Biochemist: The target is L-ectoine synthase from Sporosarcina pasteurii: MIVRTIDEIIGTENEVESDTWTSRRLLLEKDGMGFSFHETIIYAGTETHIHYQNHLEAVYCVGGDGEIETVSDGKVYPIQDGTMYALDQHDEHYPRGGKTDMRLICTFNPPLVGTETHDENGVYPLLSKQPVGK

The starting design is a 63-residue minibinder: QTELERRLEYLFKRFFRLSRRYIEKLEKAIAAGDGEKAEKTANAFKAFYERKEDDGRRILASQ

The predicted pose of the binder on its target:
């Protein structure tokens, strides 16, 4: 049984922050669940360029407002409380915070290790060198 | 070093590093004469400050 709270993560190495977002890691690869599980806050009025080339991501908005723009077709999706989106094609995209911070629950398959950083092109590298067979 | 001290140290390091980035963005917007970008950056910096103040209170309350 694993139980963790956001309050115990704030101010630890499991909280990673940039000038446009915060990621609070609740489950990572080392936890052995086969996926990672995060609270992410996209700050109001910001835009971030993201391309997860090595992970599929599913996201659920639990509060606030914003939008997602997919690079491939330029389509813009409004995001609010109760909206789910999934990057099932490893979609390059721009998450944007709206009038309020966009609070998201994010899952990644394969899981994040927790030491990833975006490169110059918004890419999270896959740090595990041994892909798990089905 | 105690766990409380470690958590506050992480908070302060992130606060100062990110504050510097906001100040640099604001300076660039002012130098460019971009009043709209300057106002947006200042509002974002204020929101950031309030988030860090709240984070500090939550760390202390978790004792």
């Amino acid at each position: 049984m694993i139980v963790r709270t956001i309050d115990e993560i704030i101010g630890t190495e499991n909280e990673v922050e940039s000038d446009t977002w915060t990621s609070r890691r609740l489950l990572l690869e080392k936890d052995g669940m086969g996926f990672s599980f995060h609270e992410t806050i996209i700050y109001a009025g910001t835009e971030t360029h993201i391309h997860y080339q090595n992970h599929l991501e599913a996201v659920y908005c639990v509060g606030g407002d914003g939008e997602i723009e997919t690079v491939s077709d330029g389509k813009v999706y409004p995001i609010q409380d109760g909206t789910m989106y999934a990057l099932d094609q490893h979609d390059e995209h721009y998450p944007r915070g709206g009038k309020t911070d966009m609070r998201l629950i994010c899952t990644f398959n394969p899981p994040l290790v927790g030491t990833e950083t975006h490169d110059e092109n918004g890419v999270y590298p896959l740090l595990s060198k041994q892909p798990v067979g089905k | 070093q105690t766990e409380l001290e470690r958590r506050l140290e992480y908070l302060f390091k992130r606060f100062f590093r990110l504050s510097r980035r906001y100040i640099e963005k604001l300076e660039k917007a002012i130098a460019a004469g971009d009043g709209e970008k300057a106002e947006k950056t200042a509002n974002a910096f204020k929101a950031f400050y309030e988030r860090k103040e709240d984070d500090g209170r939550r760390i202390l309350a978790s004792q």

How does it sit?

Structural biologist: Its first helix runs along the target from Asp7 to Asp19. Its second covers target Ile10 and forms salt bridges, including to Glu17 and Arg24. These structures and all shifts in binding are computed, not measured.

Biochemist: The first trial is N43G+K52Y. Binder Asn43 has no stable contact, while Lys52 pairs with target Glu17. In the model, does this tighten or loosen the complex?

Structural biologist: It loosens it, and the binder cannot be placed reliably. Losing the salt bridge or putting flexible glycine in a helix could each contribute. The starting design remains the current lead.

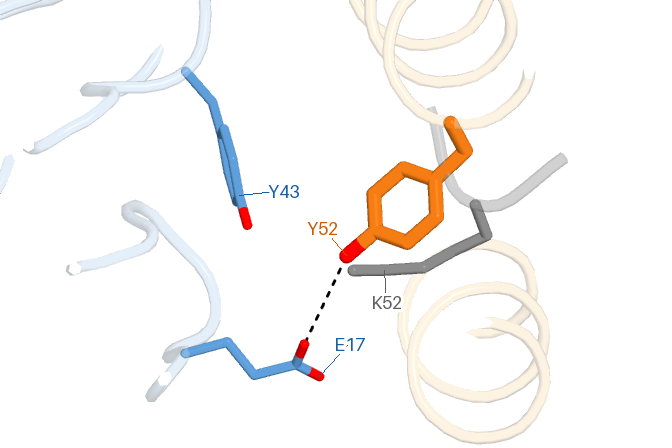
K52Y near target Glu17 and Tyr43, with the old side chain gray, the new one orange and target residues blue. The close-ups each come from a single predicted structure, whose polar contacts are dashed; a bond that most other predictions lack is treated as absent in the text.

Biochemist: Binder Arg51 rests on target Tyr43 and pairs with Asp101. Is R51L worse at binding than the current lead?

Structural biologist: No, it is predicted to be equivalent, and is not kept. The binder shifts, and leucine meets target Thr22, Ile41 and Tyr43, perhaps offsetting the lost salt bridge.

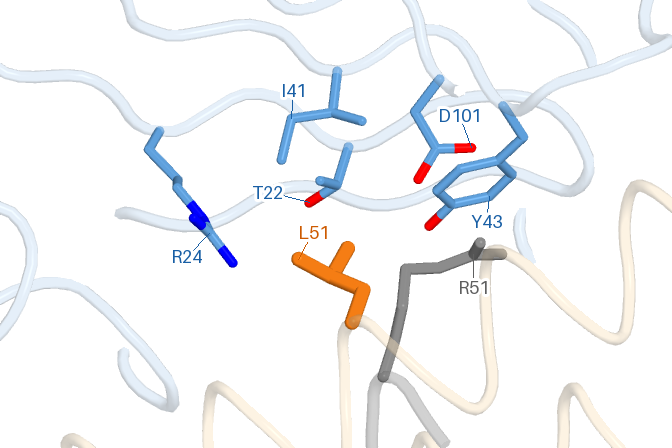
R51L with target Thr22, Arg24, Ile41, Tyr43 and Asp101.

Biochemist: Binder Arg6 grazes target Gly11, and binder Leu18 lies against target Glu17, Ser18 and Asp19. Is R6Q+L18H a tighter or looser binder?

Structural biologist: Neither; predicted affinity roughly matches the current lead, which stays. There is no dependable structure to explain why.

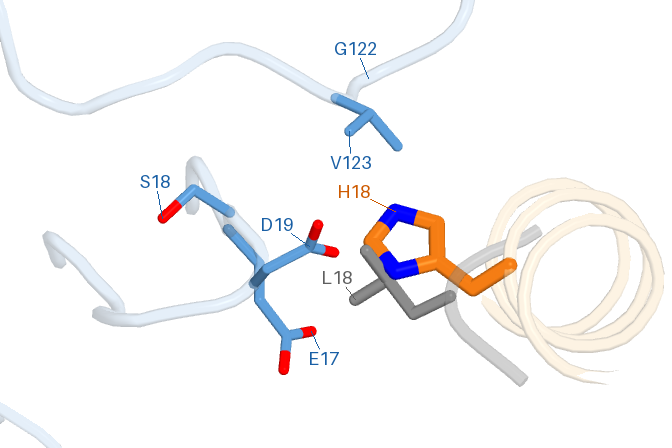
L18H with target Glu17, Ser18, Asp19, Gly122 and Val123.

Biochemist: Binder Asp55 touches target Ile10 and pairs with Arg24, close to the like-charged Glu15. Binder Gly56 has no consistent partner. Would D55I+G56A lose grip?

Structural biologist: Probably, according to the model, so both are dropped. The placement is uncertain, but losing the bridge to target Arg24 may matter.

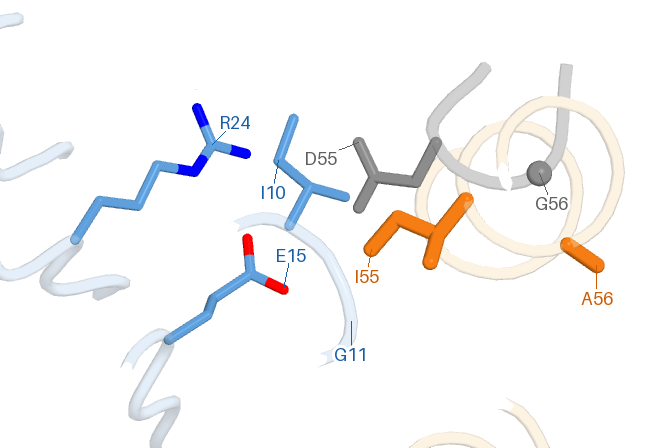
D55I+G56A with target Ile10, Gly11, Glu15 and Arg24.

Biochemist: K52Y+D55W replaces the residues that pair with target Glu17 and Arg24. Should I expect a boost?

Structural biologist: No, expect little change, so the current lead stands. With no trustworthy arrangement, I cannot tell whether one aromatic ring compensates for the other.

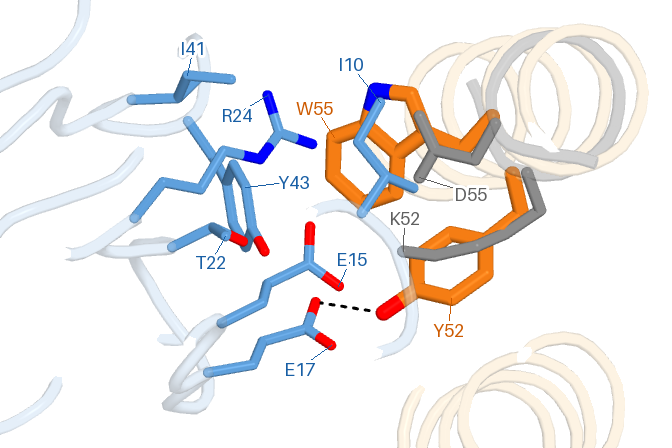
K52Y+D55W with target residues including Ile10, Glu15, Glu17 and Arg24.

Biochemist: Binder Arg14 holds target Glu15 through a salt bridge and a backbone hydrogen bond. Does R14K tighten or loosen the complex?

Structural biologist: Neither; modelled binding is about the same, and the current lead stays. Lysine pairs with target Glu17 instead but approaches the target's positive Lys129, so gains and losses may cancel.

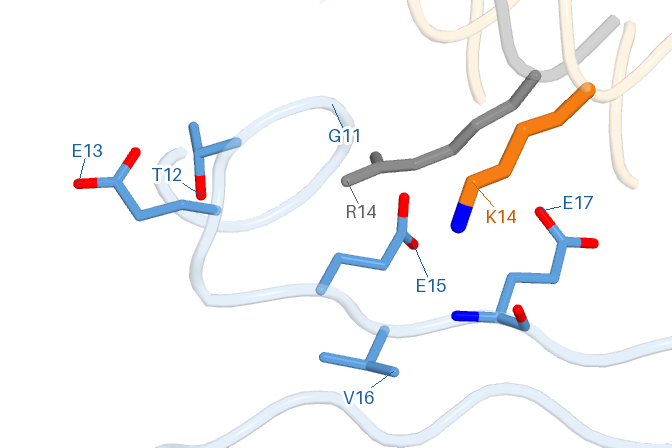
R14K with target residues including Glu13, Glu15 and Glu17.

Biochemist: Binder Tyr22 hydrogen-bonds to the backbone of target Asp19, and binder Lys52 pairs with target Glu17. Is Y22F+K52Y worse at binding?

Structural biologist: Yes, it is predicted to be worse, and is discarded. No clear binding position emerges. Removing both a hydroxyl and a charge plausibly costs polar anchors, though I cannot blame either change alone.

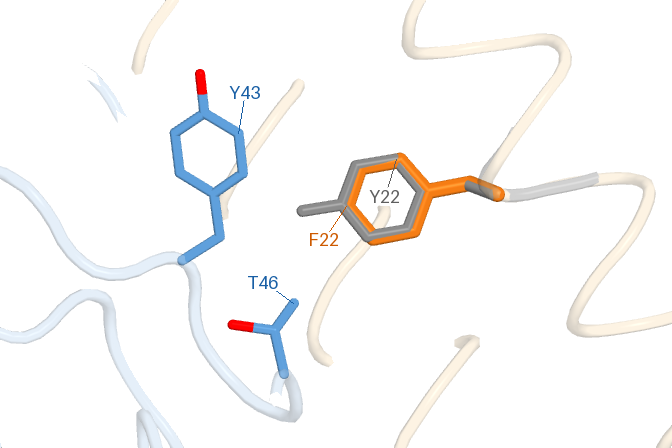
Y22F, with the old binder overlaid on the new pose, beside target Tyr43 and Thr46.

Biochemist: R6K+R14K replaces the arginines that graze target Gly11 and hold target Glu15. Is that tighter or looser than the current lead?

Structural biologist: Tighter, in the prediction, so both changes carry forward. Binder Lys6 still grazes target Gly11, and binder Lys14 pairs with target Glu15. These contacts do not explain the gain. R14K alone is neutral, which points to R6K or the combination.

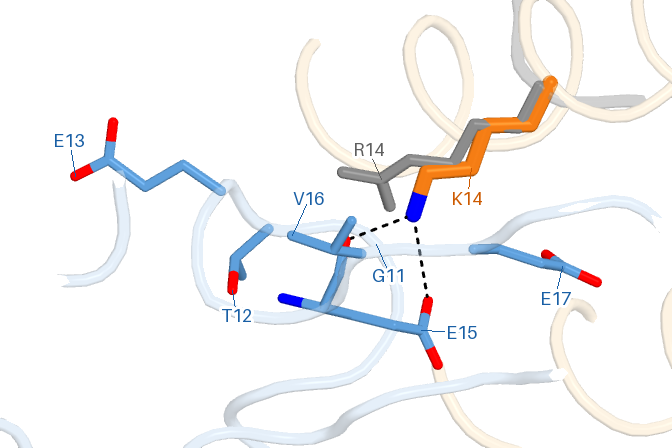
R14K with target residues including Gly11, Glu15 and Glu17.

Biochemist: Binder Asn43 still lacks a stable contact. Would N43S cost any grip?

Structural biologist: Its predicted grip probably loosens, so asparagine stays. Serine only brushes target Lys99, while binder Tyr22 loses its hydrogen bond to target Asp19, suggesting an indirect cost.

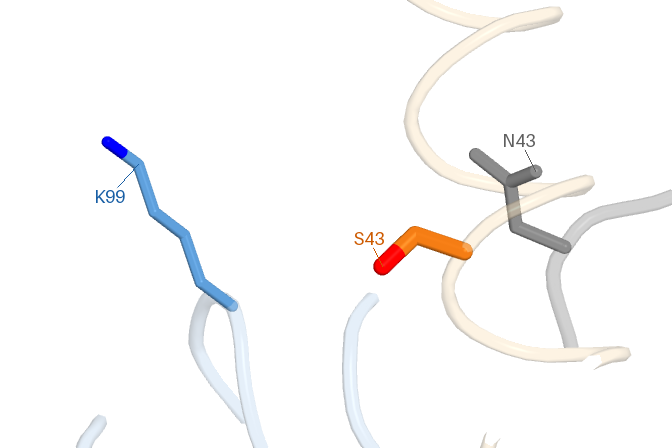
N43S with target Lys99.

Biochemist: Binder Asp55, on target Ile10 and paired with Arg24, now lies near the target's Glu15 and Glu17. Should I expect D55Y to boost binding?

Structural biologist: Yes, a boost is predicted, and this becomes the current lead. Tyrosine lies against target Ile10 and Glu15 and hydrogen-bonds to Arg24. It likely relieves charge repulsion while keeping a polar link, which the isoleucine tried earlier cannot offer. Binder Arg51 also gains a bridge to target Glu17.

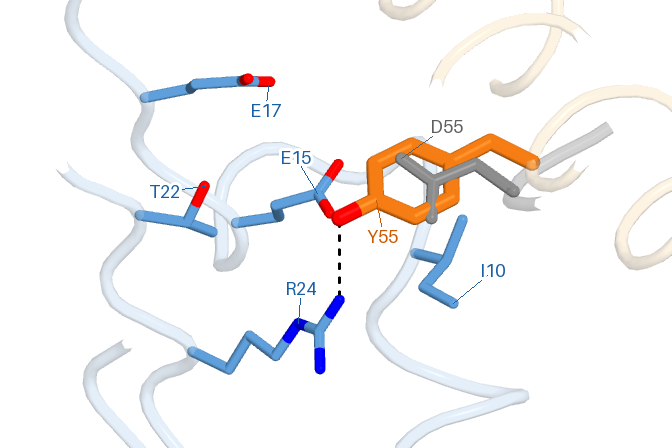
D55Y with target Ile10, Glu15, Glu17, Thr22 and Arg24.

Biochemist: Binder Lys52 still forms its salt bridge with target Glu17. Does K52Q tighten or loosen the modelled complex?

Structural biologist: It tightens it greatly, and is carried forward. Glutamine hydrogen-bonds to target Glu17, which also gains a salt bridge from binder Lys14 and contact with binder Phe48. A shorter, neutral partner may let those neighbours settle around the glutamate.

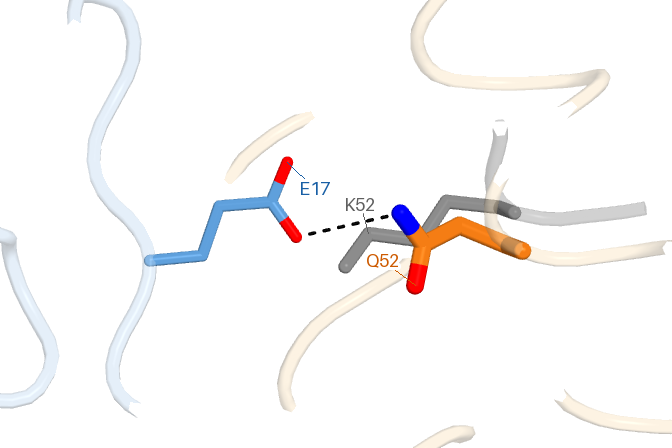
K52Q with target Glu17.

Biochemist: So binder Lys14 now bridges target Glu15 and Glu17. Is K14N worse than the current lead?

Structural biologist: Yes, computed binding is worse, so lysine stays. Asparagine hardly reaches either glutamate, and binder Phe48 and Arg51 lose their links to target Glu17. The position seems to need length and positive charge.

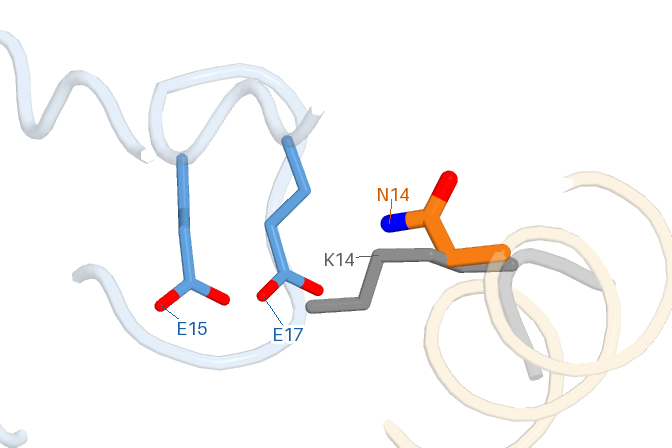
K14N with target Glu15 and Glu17.

Biochemist: Binder Phe48 rests against target Glu17. Is F48H a tighter or looser binder?

Structural biologist: Far looser, by prediction, and it is dropped. Histidine makes no lasting contact with the target. Its smaller, more polar ring presumably cannot replace phenylalanine's packing.

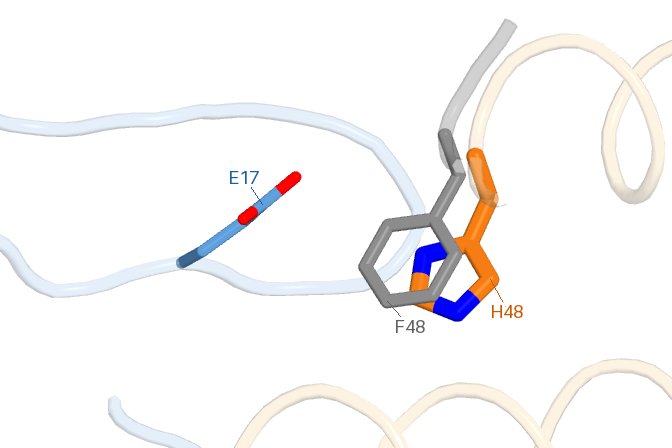
F48H with target Glu17.

Biochemist: Binder Leu18 covers target Glu17 and Ser18. If L18E were made, would it lose grip?

Structural biologist: Yes, a large loss is expected, so leucine stays. The model finds no convincing placement, but a new negative charge beside target Glu17 and Asp19 would plausibly be repelled.

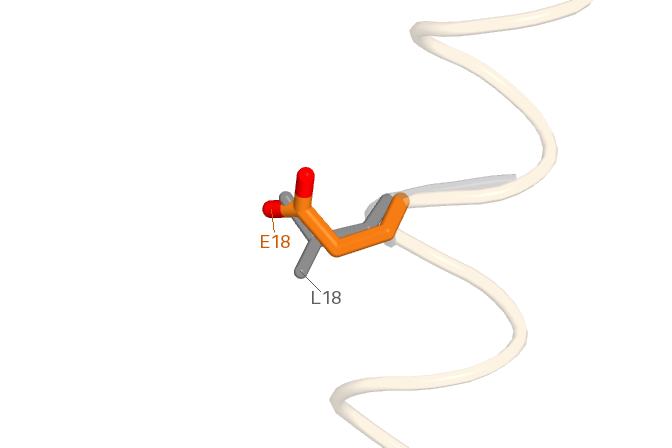
L18E, with the old binder overlaid on the new pose and no target residue near enough to draw.

Biochemist: Binder Gln52 hydrogen-bonds to target Glu17. Should I expect Q52S to boost binding?

Structural biologist: No, expect about the same, so glutamine is retained. Serine has no regular target partner. The hydrogen bond therefore looks dispensable, and K52Q may help mainly by removing lysine.

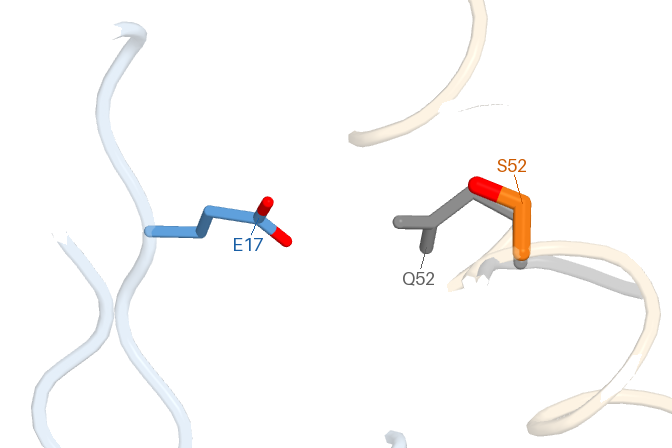
Q52S with target Glu17.

Biochemist: Which design is best overall?

Structural biologist: The one carrying R6K+R14K+K52Q+D55Y, predicted to bind far better than the start, with moderate confidence in its interface. Its sequence is: QTELEKRLEYLFKKFFRLSRRYIEKLEKAIAAGDGEKAEKTANAFKAFYERQEDYGRRILASQ

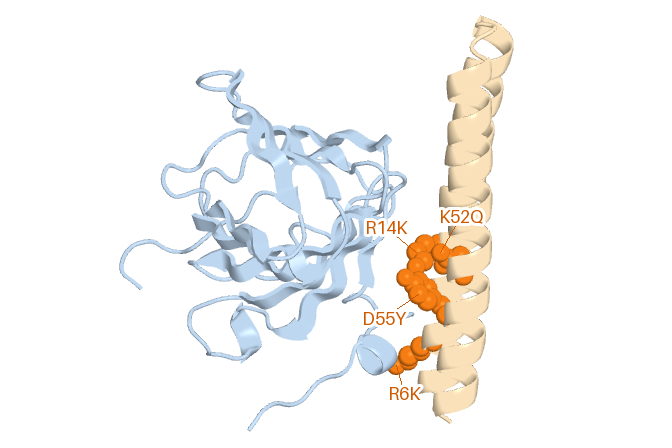
The final complex, with the target pale blue, the binder pale orange and side chains that differ from the start as orange spheres.

Biochemist: What does this target want from a binder?

Structural biologist: The predictions favor well-placed positive charge and packing against its acidic strand. Binder Lys14 reaches target Glu15 and Glu17, while binder Leu18, Phe48 and Arg51 surround the latter. Binder position 52 does best with a modest, neutral polar side chain such as glutamine or serine. Position 55 favors tyrosine, which hydrogen-bonds to target Arg24 and joins binder Arg58 and Ile59 over target Ile10. Binder Arg7, Tyr10 and Tyr22 hydrogen-bond to the target backbone, though no trial isolates their value.

The predictions argue against acidic residues at binder positions 18 and 55, a short neutral residue at 14, and histidine at 48. They also caution against keeping every salt bridge, since the binder's Lys52 has one and modelled binding is far better with glutamine there.